# Designing a nanobody against a Clostridium nucleotidyltransferase domain-containing protein

Target sequence: MFESFENVYLFGSIINEKRTPNDIDLLLIYKDFSSRLLIDLDKISTIFDQLYGFSFDLTVLSEHEEEESSFIIRLNSNYLKLK

Starting nanobody, numbered sequentially like the target: QVQLQESGGGLVAAGGSLRLSCAASGNTFGIIAMGWYRQAPGKERELVASILGLRNTNYADSVKGRFTISRDNAKNTVYLAMASLKPEDTAVYYCAAQRSGTIRGGKLHEEYVSYWGQGTQVTVSS

Computed backbone of the complex, before any changes:
């Protein structure tokens, strides 16, 4: 389900041991935009709709957009790299 | 610099059908979600339907079972097939698109909309 993404990070409250997690935050970074990427988003969304009790949030950025926003740096290492 | 152009609105009798189209042009790279909003006279704009990716759809309760959203990424176009139309569906319908960014709860939220169409009038006569 992550084939279209170069990097995948889990972050937010599910990583924070001091808080009861109530959402799932994924960062999905892509190199090429395509219909395959949109299909993979559909699969990811379907899987997370099955997670009872959690809010599901996706942050989807191109490599260029991530570089411009410094999104990973701003997480201050508070993440788990899944891919 | 994306332009969204709606078409397919008009006057239709209650119980009838219409199909709205919204063609995106310009730099359409990175559009991950699209949808339709509507605004009736004297009411706030409301989400009608959204599509994340190609098949992850969400609908307002008032249109479930009657409206279908679909996306043709090769044409950069989103569609809203409207059936069993009611006078209460009368509104200006706006196409909306979201570029790369955050999608909360698997659906399009107005605050994350990157681009809006000019709107197309749908009028359902009783």
């Amino acid at each position: 389900m992550f084939e279209s993404f170069e990097n995948v990070y889990l972050f937010g409250s599910i990583i924070n041991e001091k808080r009861t997690p109530n959402d799932i935050d994924l960062l999905l970074i892509y190199k090429d935009f395509s219909s395959r990427l949109l299909i993979d988003l559909d699969k990811i969304s379907t899987i997370f709709d099955q997670l009872y009790g959690f809010s599901f949030d996706l942050t989807v950025l191109s490599e260029h957009e991530e570089e411009e926003s410094s999104f990973i740096i701003r997480l201050n290492s508070n993440y788990l790299k899944l891919k | 610099q994306v332009q969204l152009q709606e078409s397919g609105g008009g006057l239709v009798a209650a119980g009838g059908s219409l199909r709205l189209s919204c063609a995106a042009s310009g730099n359409t790279f990175g559009i991950i979600a699209m949808g339709w909003y509507r605004q009736a006279p004297g009411k706030e704009r409301e989400l009608v339907a959204s599509i994340l990716g190609l098949r992850n759809t969400n609908y307002a309760d008032s249109v479930k079972g009657r409206f279908t959203i679909s996306r043709d990424n090769a044409k950069n176009t989103v569609y809203l097939a409207m059936a069993s139309l009611k006078p209460e569906d009368t509104a200006v319908y706006y196409c909306a698109a979201q570029r790369s960014g955050t999608i909360r709860g698997g659906k399009l939220h107005e605050e994350y909309v990157s681009y809006w169409g000019q709107g197309t009038q749908v009028t359902v006569s009783s």

All structures and binding outcomes here are computed predictions, and none has been measured.

## The CDR1 and CDR3 contacts

The first round pairs Phe29Ser in the nanobody's CDR1 with Ser100Asn in CDR3. Phe29 rests against target Tyr30 and Phe33, while Ser100 hydrogen-bonds to target Tyr30 and Glu65. What's the predicted verdict?

Favorable: stronger binding. This design becomes the reference, the best so far, on which later rounds build. Ser29 only grazes target Phe33, but Asn100 keeps both hydrogen bonds and adds packing against target Tyr30, Val60, Leu61 and Glu65, which may outweigh the lost ring.

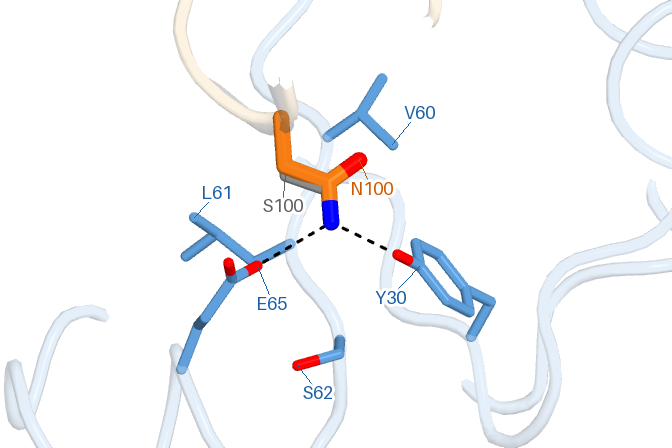
Ser100Asn beside target Tyr30, Val60 and Glu65, with the old side chain gray, the new one orange and target residues blue. Throughout, dashed lines are the polar contacts of just the one model drawn; only those that persist from model to model count as bonds in the text.

## CDR2 and the target helix

Binder Arg55 lies against target Asp42 and bonds to it through its backbone, while Asn56 hydrogen-bonds to target Ser45. Do Arg55Phe and Asn56Ser weaken or strengthen the modelled grip?

Neither, so the reference stays. Phe55 keeps arginine's contacts, as suits a position bonding through its backbone. Ser56 trades target Ser45 for bonds to Asp42, apparently an even exchange.

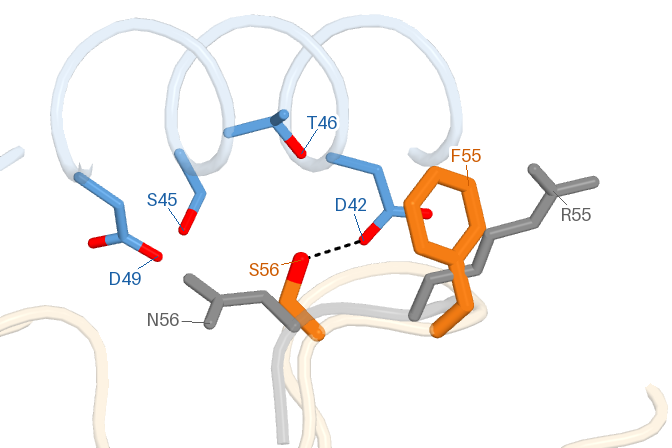
Asn56Ser and Arg55Phe near target Asp42 and Ser45.

Binder Ile32 sits against target Leu41 and Val60, and Leu52 brushes target Leu41, Asp42, Ser45 and Leu58. Do Ile32Phe and Leu52Ile help, hurt or do neither?

They hurt predicted binding and are dropped. Yet Phe32 adds target Tyr30, Phe33, Leu37 and Leu38 to its neighbors, and Ile52 settles against target Leu41. The ring may crowd this hydrophobic patch, but the contacts alone do not explain the loss.

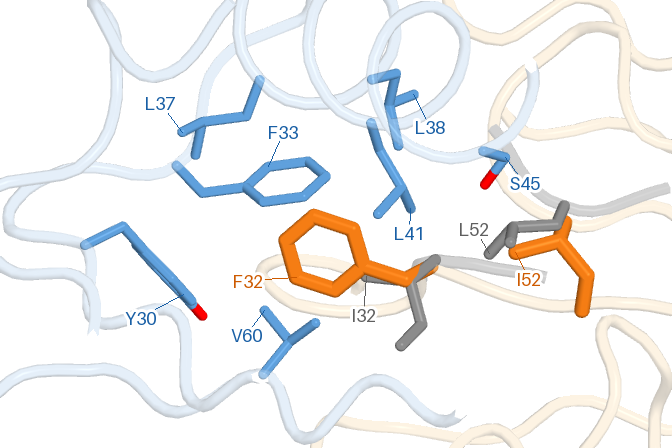
Ile32Phe and Leu52Ile among target Phe33, Leu38, Leu41 and Val60.

## CDR3 along the target strand

Next come Arg55Thr, Asn100Asp and Ile103Arg. Binder Arg55 contacts target Asp42, Asn100 bonds to target Tyr30 and Glu65, and Ile103 pairs backbones with target Leu58. What's the computed verdict?

Much weaker binding, so the reference stands. Thr55 adds a hydrogen bond to target Asp42, but Asp100 puts a negative charge beside target Glu65 and loses that bond. Arg103 loses the backbone pairing, and binder Ile32 leaves target Leu41. Repulsion and disrupted pairing could both contribute.

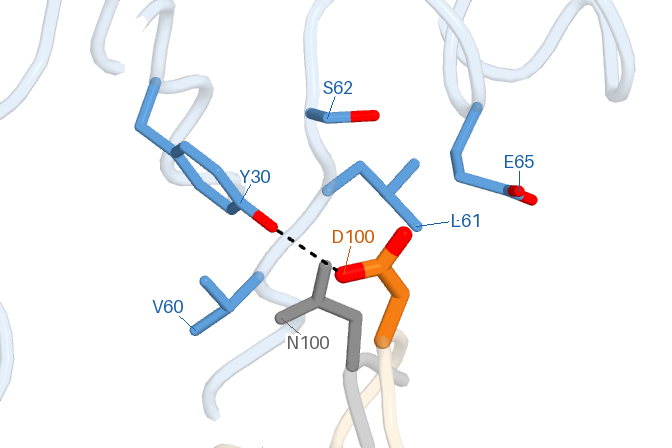
Asn100Asp near target Tyr30 and Glu65.

Binder Ser29 skims target Phe33, and Ile103 bonds to the backbone of target Leu58. Do Ser29Asp and Ile103Val loosen or tighten the predicted grip?

It is essentially unchanged, and neither is kept. Asp29 now rests on target Phe33, while Val103 preserves the pairing, probably because valine, like isoleucine, is beta-branched and suits an extended strand.

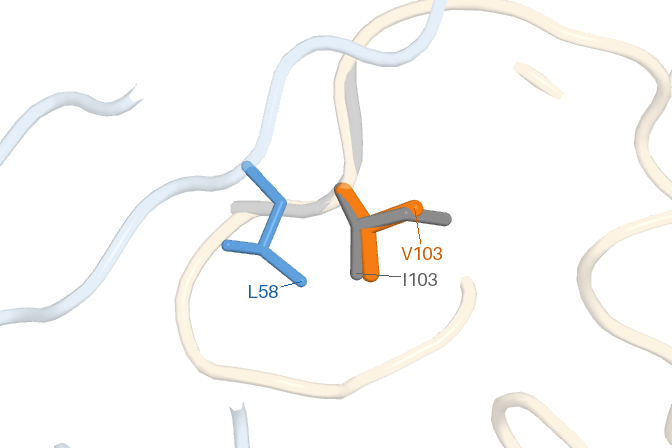
Ile103Val beside target Leu58.

Binder Leu52 lightly meets the target helix, while Gly101 and Ile103 pair backbones with target Val60 and Leu58. How would you rate Leu52Asp, Gly101Arg and Ile103Leu?

They hurt predicted binding badly and are discarded. Both pairings survive, but binder Gly105 loses its own with target Phe56, and Asn100 leaves target Val60. Asp52 lies near target Asp42, a possible charge conflict, and Arg101 may strain a loop shaped around glycine.

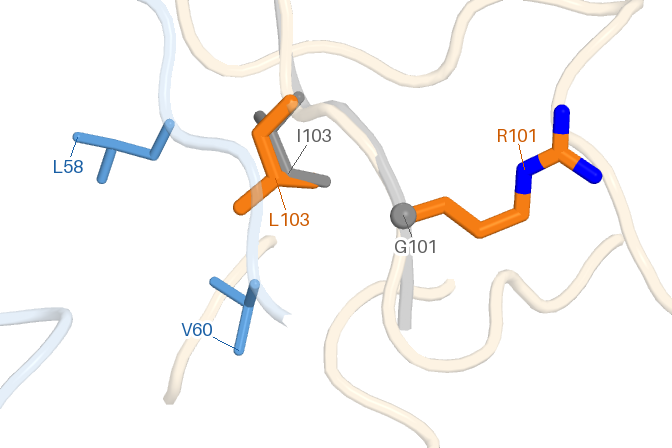
Gly101Arg and Ile103Leu opposite target Val60 and Leu58.

Binder Asn56 bonds to target Ser45. Gly105 uses its backbone to hold target Phe56 and Asp57, and Gly106 scarcely reaches target Phe56. What's the modelled verdict on Asn56Thr, Gly105Asn and Gly106Lys?

Favorable: stronger binding, and all three enter the reference. Thr56 bonds to target Asp42 while still touching Ser45, Asn105 retains the backbone bonds, and Lys106 forms a salt bridge with target Asp49. These gains plausibly outweigh a lost bond between framework Asn73 and target Ser35, though no single mutation can be credited.

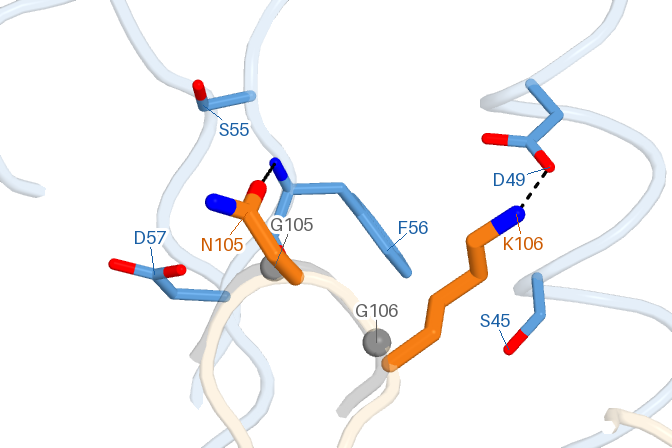
Gly105Asn and Gly106Lys near target Asp49, Phe56 and Asp57.

Binder Gly101 pairs with target Val60, and Asn105 holds target Phe56 and Asp57. Do Gly101Glu and Asn105His weaken or strengthen the computed grip?

They weaken it and are left behind. Glu101 keeps its pairing. His105 keeps target Phe56 and bonds to Ser55 but gives up Asp57, while binder Asn73 regains target Ser35. The lost bond, or a side chain replacing glycine, may be responsible.

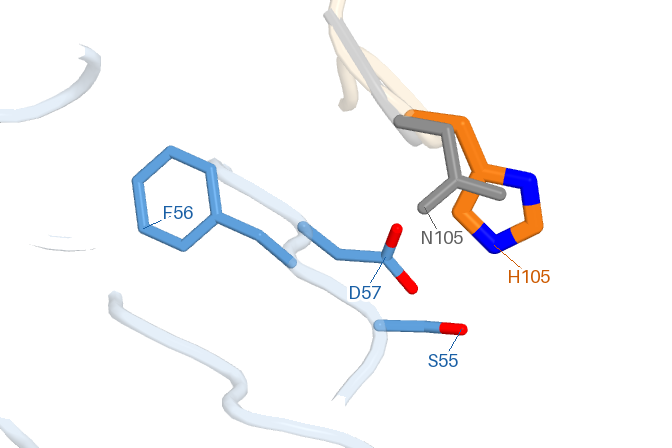
Asn105His beside target Ser55, Phe56 and Asp57.

## Around target Phe33 and Asp42

Binder Ser29 has only a glancing contact with target Phe33, and Arg55 leans on target Asp42. Are Ser29Asn and Arg55Val helpful, harmful or neutral?

Neutral in the prediction, so the reference is unchanged. Asn29 packs against target Phe33, and Val55 keeps the backbone bond and packing at target Asp42. Again, arginine's charge seems dispensable.

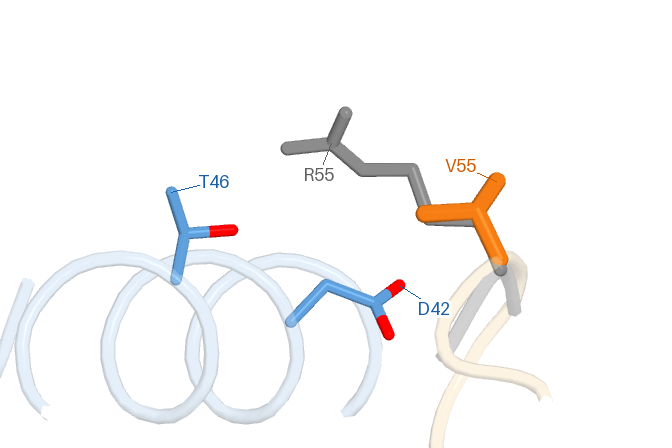
Arg55Val near target Asp42 and Thr46.

Binder Gly53 sits just within reach of target Leu38 and Asp42, Arg55 bonds to that aspartate, and Thr102 bonds to target Thr59. What's the predicted verdict on Gly53Glu, Arg55Asn and Thr102Tyr?

Far weaker binding, and all are rejected. The nanobody cannot be placed reliably, so there are no new contacts to read. Glutamate could bring unwelcome bulk and charge near target Asp42, while tyrosine may not reproduce threonine's bond.

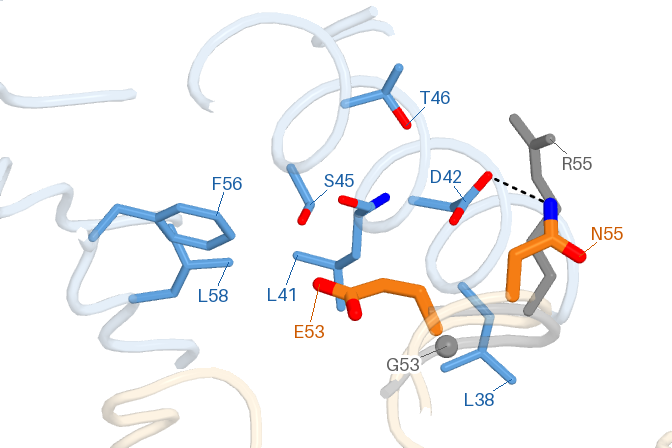
Gly53Glu and Arg55Asn with target Leu38, Leu41 and Asp42.

## Target Tyr30, Glu65 and the helix face

Binder Asn100 links target Tyr30 and Glu65, next to Gly101's pairing with target Val60. Do Asn100Trp and Gly101Tyr strengthen or weaken the modelled grip?

They weaken it greatly and are dropped. Trp100 lies against target Leu61 without either hydrogen bond, and Tyr101 loses the pairing, although binder Asn73 recovers target Ser35. Two large rings probably push the loop off the strand.

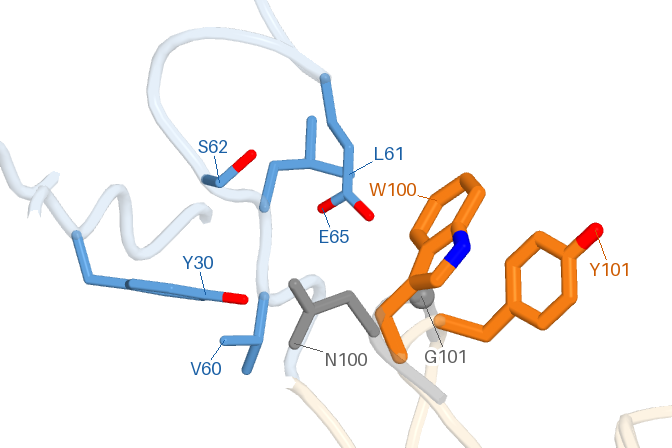
Asn100Trp and Gly101Tyr near target Tyr30, Val60, Leu61 and Glu65.

Binder Thr56 bonds to target Asp42, Asn100 to target Tyr30 and Glu65, and Lys106 bridges to target Asp49. How do Thr56Lys, Asn100Ser and Lys106Leu rate?

Neutral for predicted binding, and the reference holds. Ser100 keeps both hydrogen bonds. Lys56 leaves target Asp42 and takes over the bridge to Asp49, while Leu106 nestles against target Ser45, Phe56 and Leu58 and bonds to the Phe56 backbone. The salt bridge can apparently come from either loop.

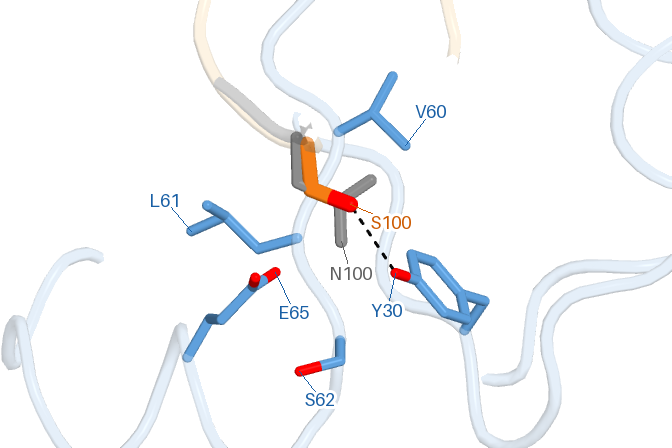
Asn100Ser between target Tyr30 and Glu65.

Binder Gly30 grazes target Tyr30 and Phe33, Ile32 packs against target Leu41 and Val60, and Gly53 lies near target Leu38 and Asp42. What's the computed verdict on Gly30Glu, Ile32Thr and Gly53His?

Much weaker binding, with no dependable placement of the nanobody, so none is kept. Threonine brings polarity to a greasy patch, and the glycine sites may lack room. Both rounds replacing Gly53 end this way, though other mutations accompany each.

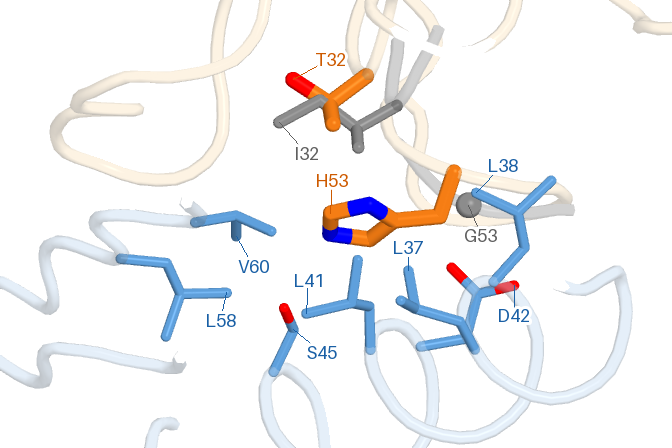
Gly53His and Ile32Thr near target Leu38, Leu41, Asp42 and Val60.

## Where CDR1 and CDR3 meet the target's aromatic residues

Binder Ser29 brushes target Phe33, and Asn100 bonds to target Tyr30 and Glu65. Do Ser29Ile and Asn100Leu weaken or strengthen the predicted grip?

They weaken it and are set aside. Binder Ile29 and Ile32 both gain packing on target Phe33, and Leu100 lies against target Tyr30 and Val60. Leucine's side chain cannot hydrogen-bond, however, and the extra packing apparently fails to compensate.

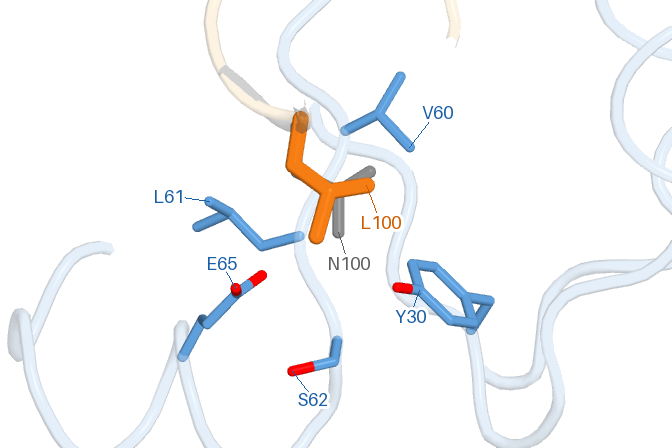
Asn100Leu near target Tyr30, Val60 and Glu65.

Binder Ser29 still only skims target Phe33, while Ala33 has no lasting contact with the target. Do Ser29Asp and Ala33Ser help, hurt or do neither?

They help predicted binding and join the reference. Asp29 rests on target Phe33, and Ser33 still makes no steady contact. Ser29Asp gave no gain alongside Ile103Val, so the contacts leave this improvement unexplained. An indirect effect on loop shape is possible.

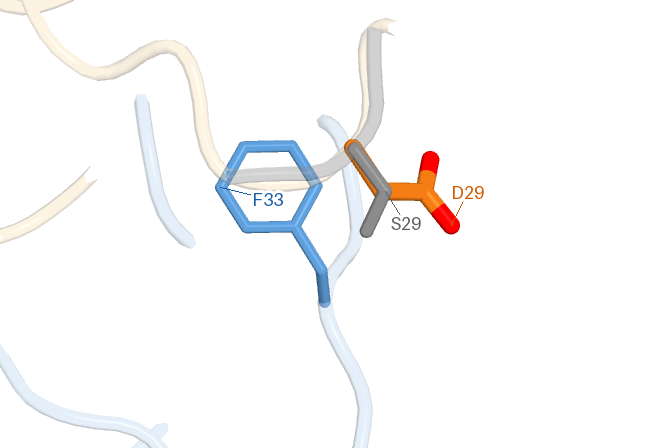
Ser29Asp beside target Phe33.

Binder Thr56 holds target Asp42, and Asn100 holds target Tyr30 and Glu65. What's the modelled verdict on Thr56Lys with Asn100Leu?

Far weaker binding, so the reference stays. Lys56 swaps its bonds to target Asp42 for a bridge to Asp49, and Leu100 keeps packing but loses both hydrogen bonds. Lys56 was tolerated alongside Ser100 and Leu106, which casts suspicion on Leu100, though two lysines might also compete for one aspartate.

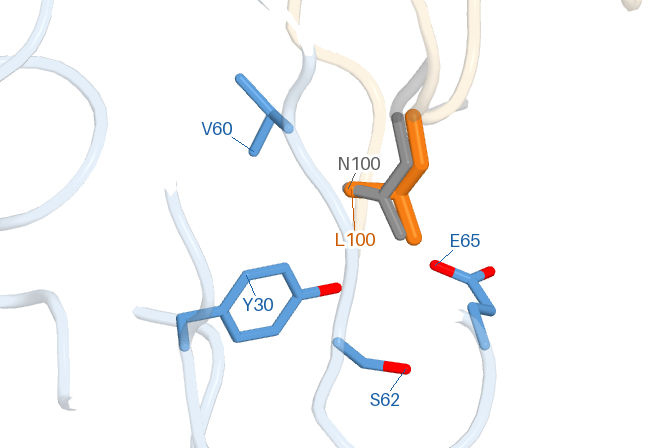
Asn100Leu with target Tyr30, Val60, Ser62 and Glu65.

Binder Asn100 bonds to target Tyr30 and Glu65, and Gly101 pairs with target Val60. Do Asn100Leu and Gly101Asp tighten or loosen the computed grip?

They loosen it sharply and are discarded. Leu100 packs only on target Val60, Asp101 loses its pairing, and binder Asn105 loses a bond to the backbone of target Phe56. The disturbance seems to spread along CDR3.

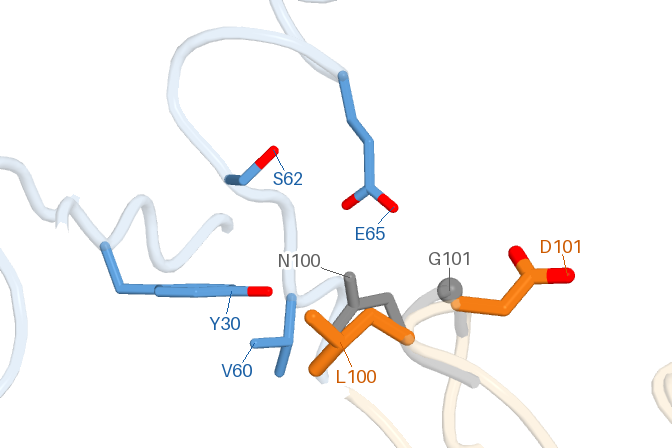
Asn100Leu and Gly101Asp near target Tyr30, Val60 and Glu65.

## What this target wants

The best design carries Phe29Asp, Ala33Ser, Asn56Thr, Ser100Asn, Gly105Asn and Gly106Lys. It is predicted to bind far better than the start, with a confidently modelled interface.

Final sequence: QVQLQESGGGLVAAGGSLRLSCAASGNTDGIISMGWYRQAPGKERELVASILGLRTTNYADSVKGRFTISRDNAKNTVYLAMASLKPEDTAVYYCAAQRNGTIRNKKLHEEYVSYWGQGTQVTVSS

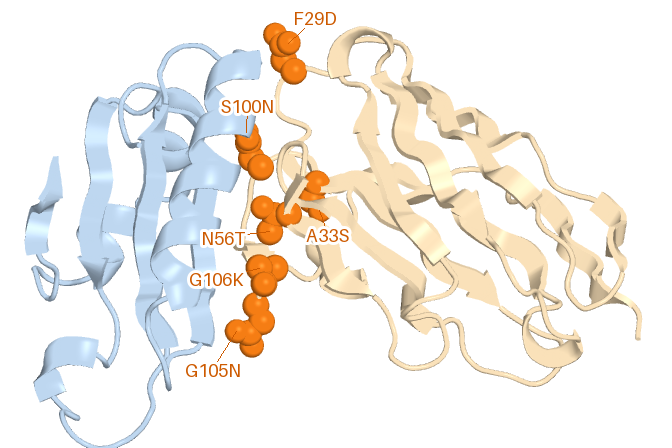
The final complex, with the target pale blue, the binder pale orange and side chains that differ from the start as orange spheres.

The predictions favor a CDR3 that pairs with the target strand, joining binder positions 101, 103 and 105 to target Val60, Leu58 and Phe56. They favor glycine at 101, isoleucine or valine at 103, and asparagine at 105, with Thr102 bonding to target Thr59 and Arg104 bridging to target Asp57. Binder position 100 suits a small, neutral hydrogen-bonding side chain, asparagine or serine, for target Tyr30 and Glu65.

Along the helix, the favored design places Ile32 against target Leu41, Leu54 against target Leu38, and the CDR2 backbone and Thr56 at target Asp42, with a lysine reaching target Asp49. Binder positions 29 and 55 look more forgiving.

The predictions discourage acidic, hydrophobic or bulky residues at binder position 100 and replacements for Gly53, Gly101 or Ile32, though each was tried only alongside other mutations. Extra packing generally does not appear to repay lost hydrogen bonds along CDR3.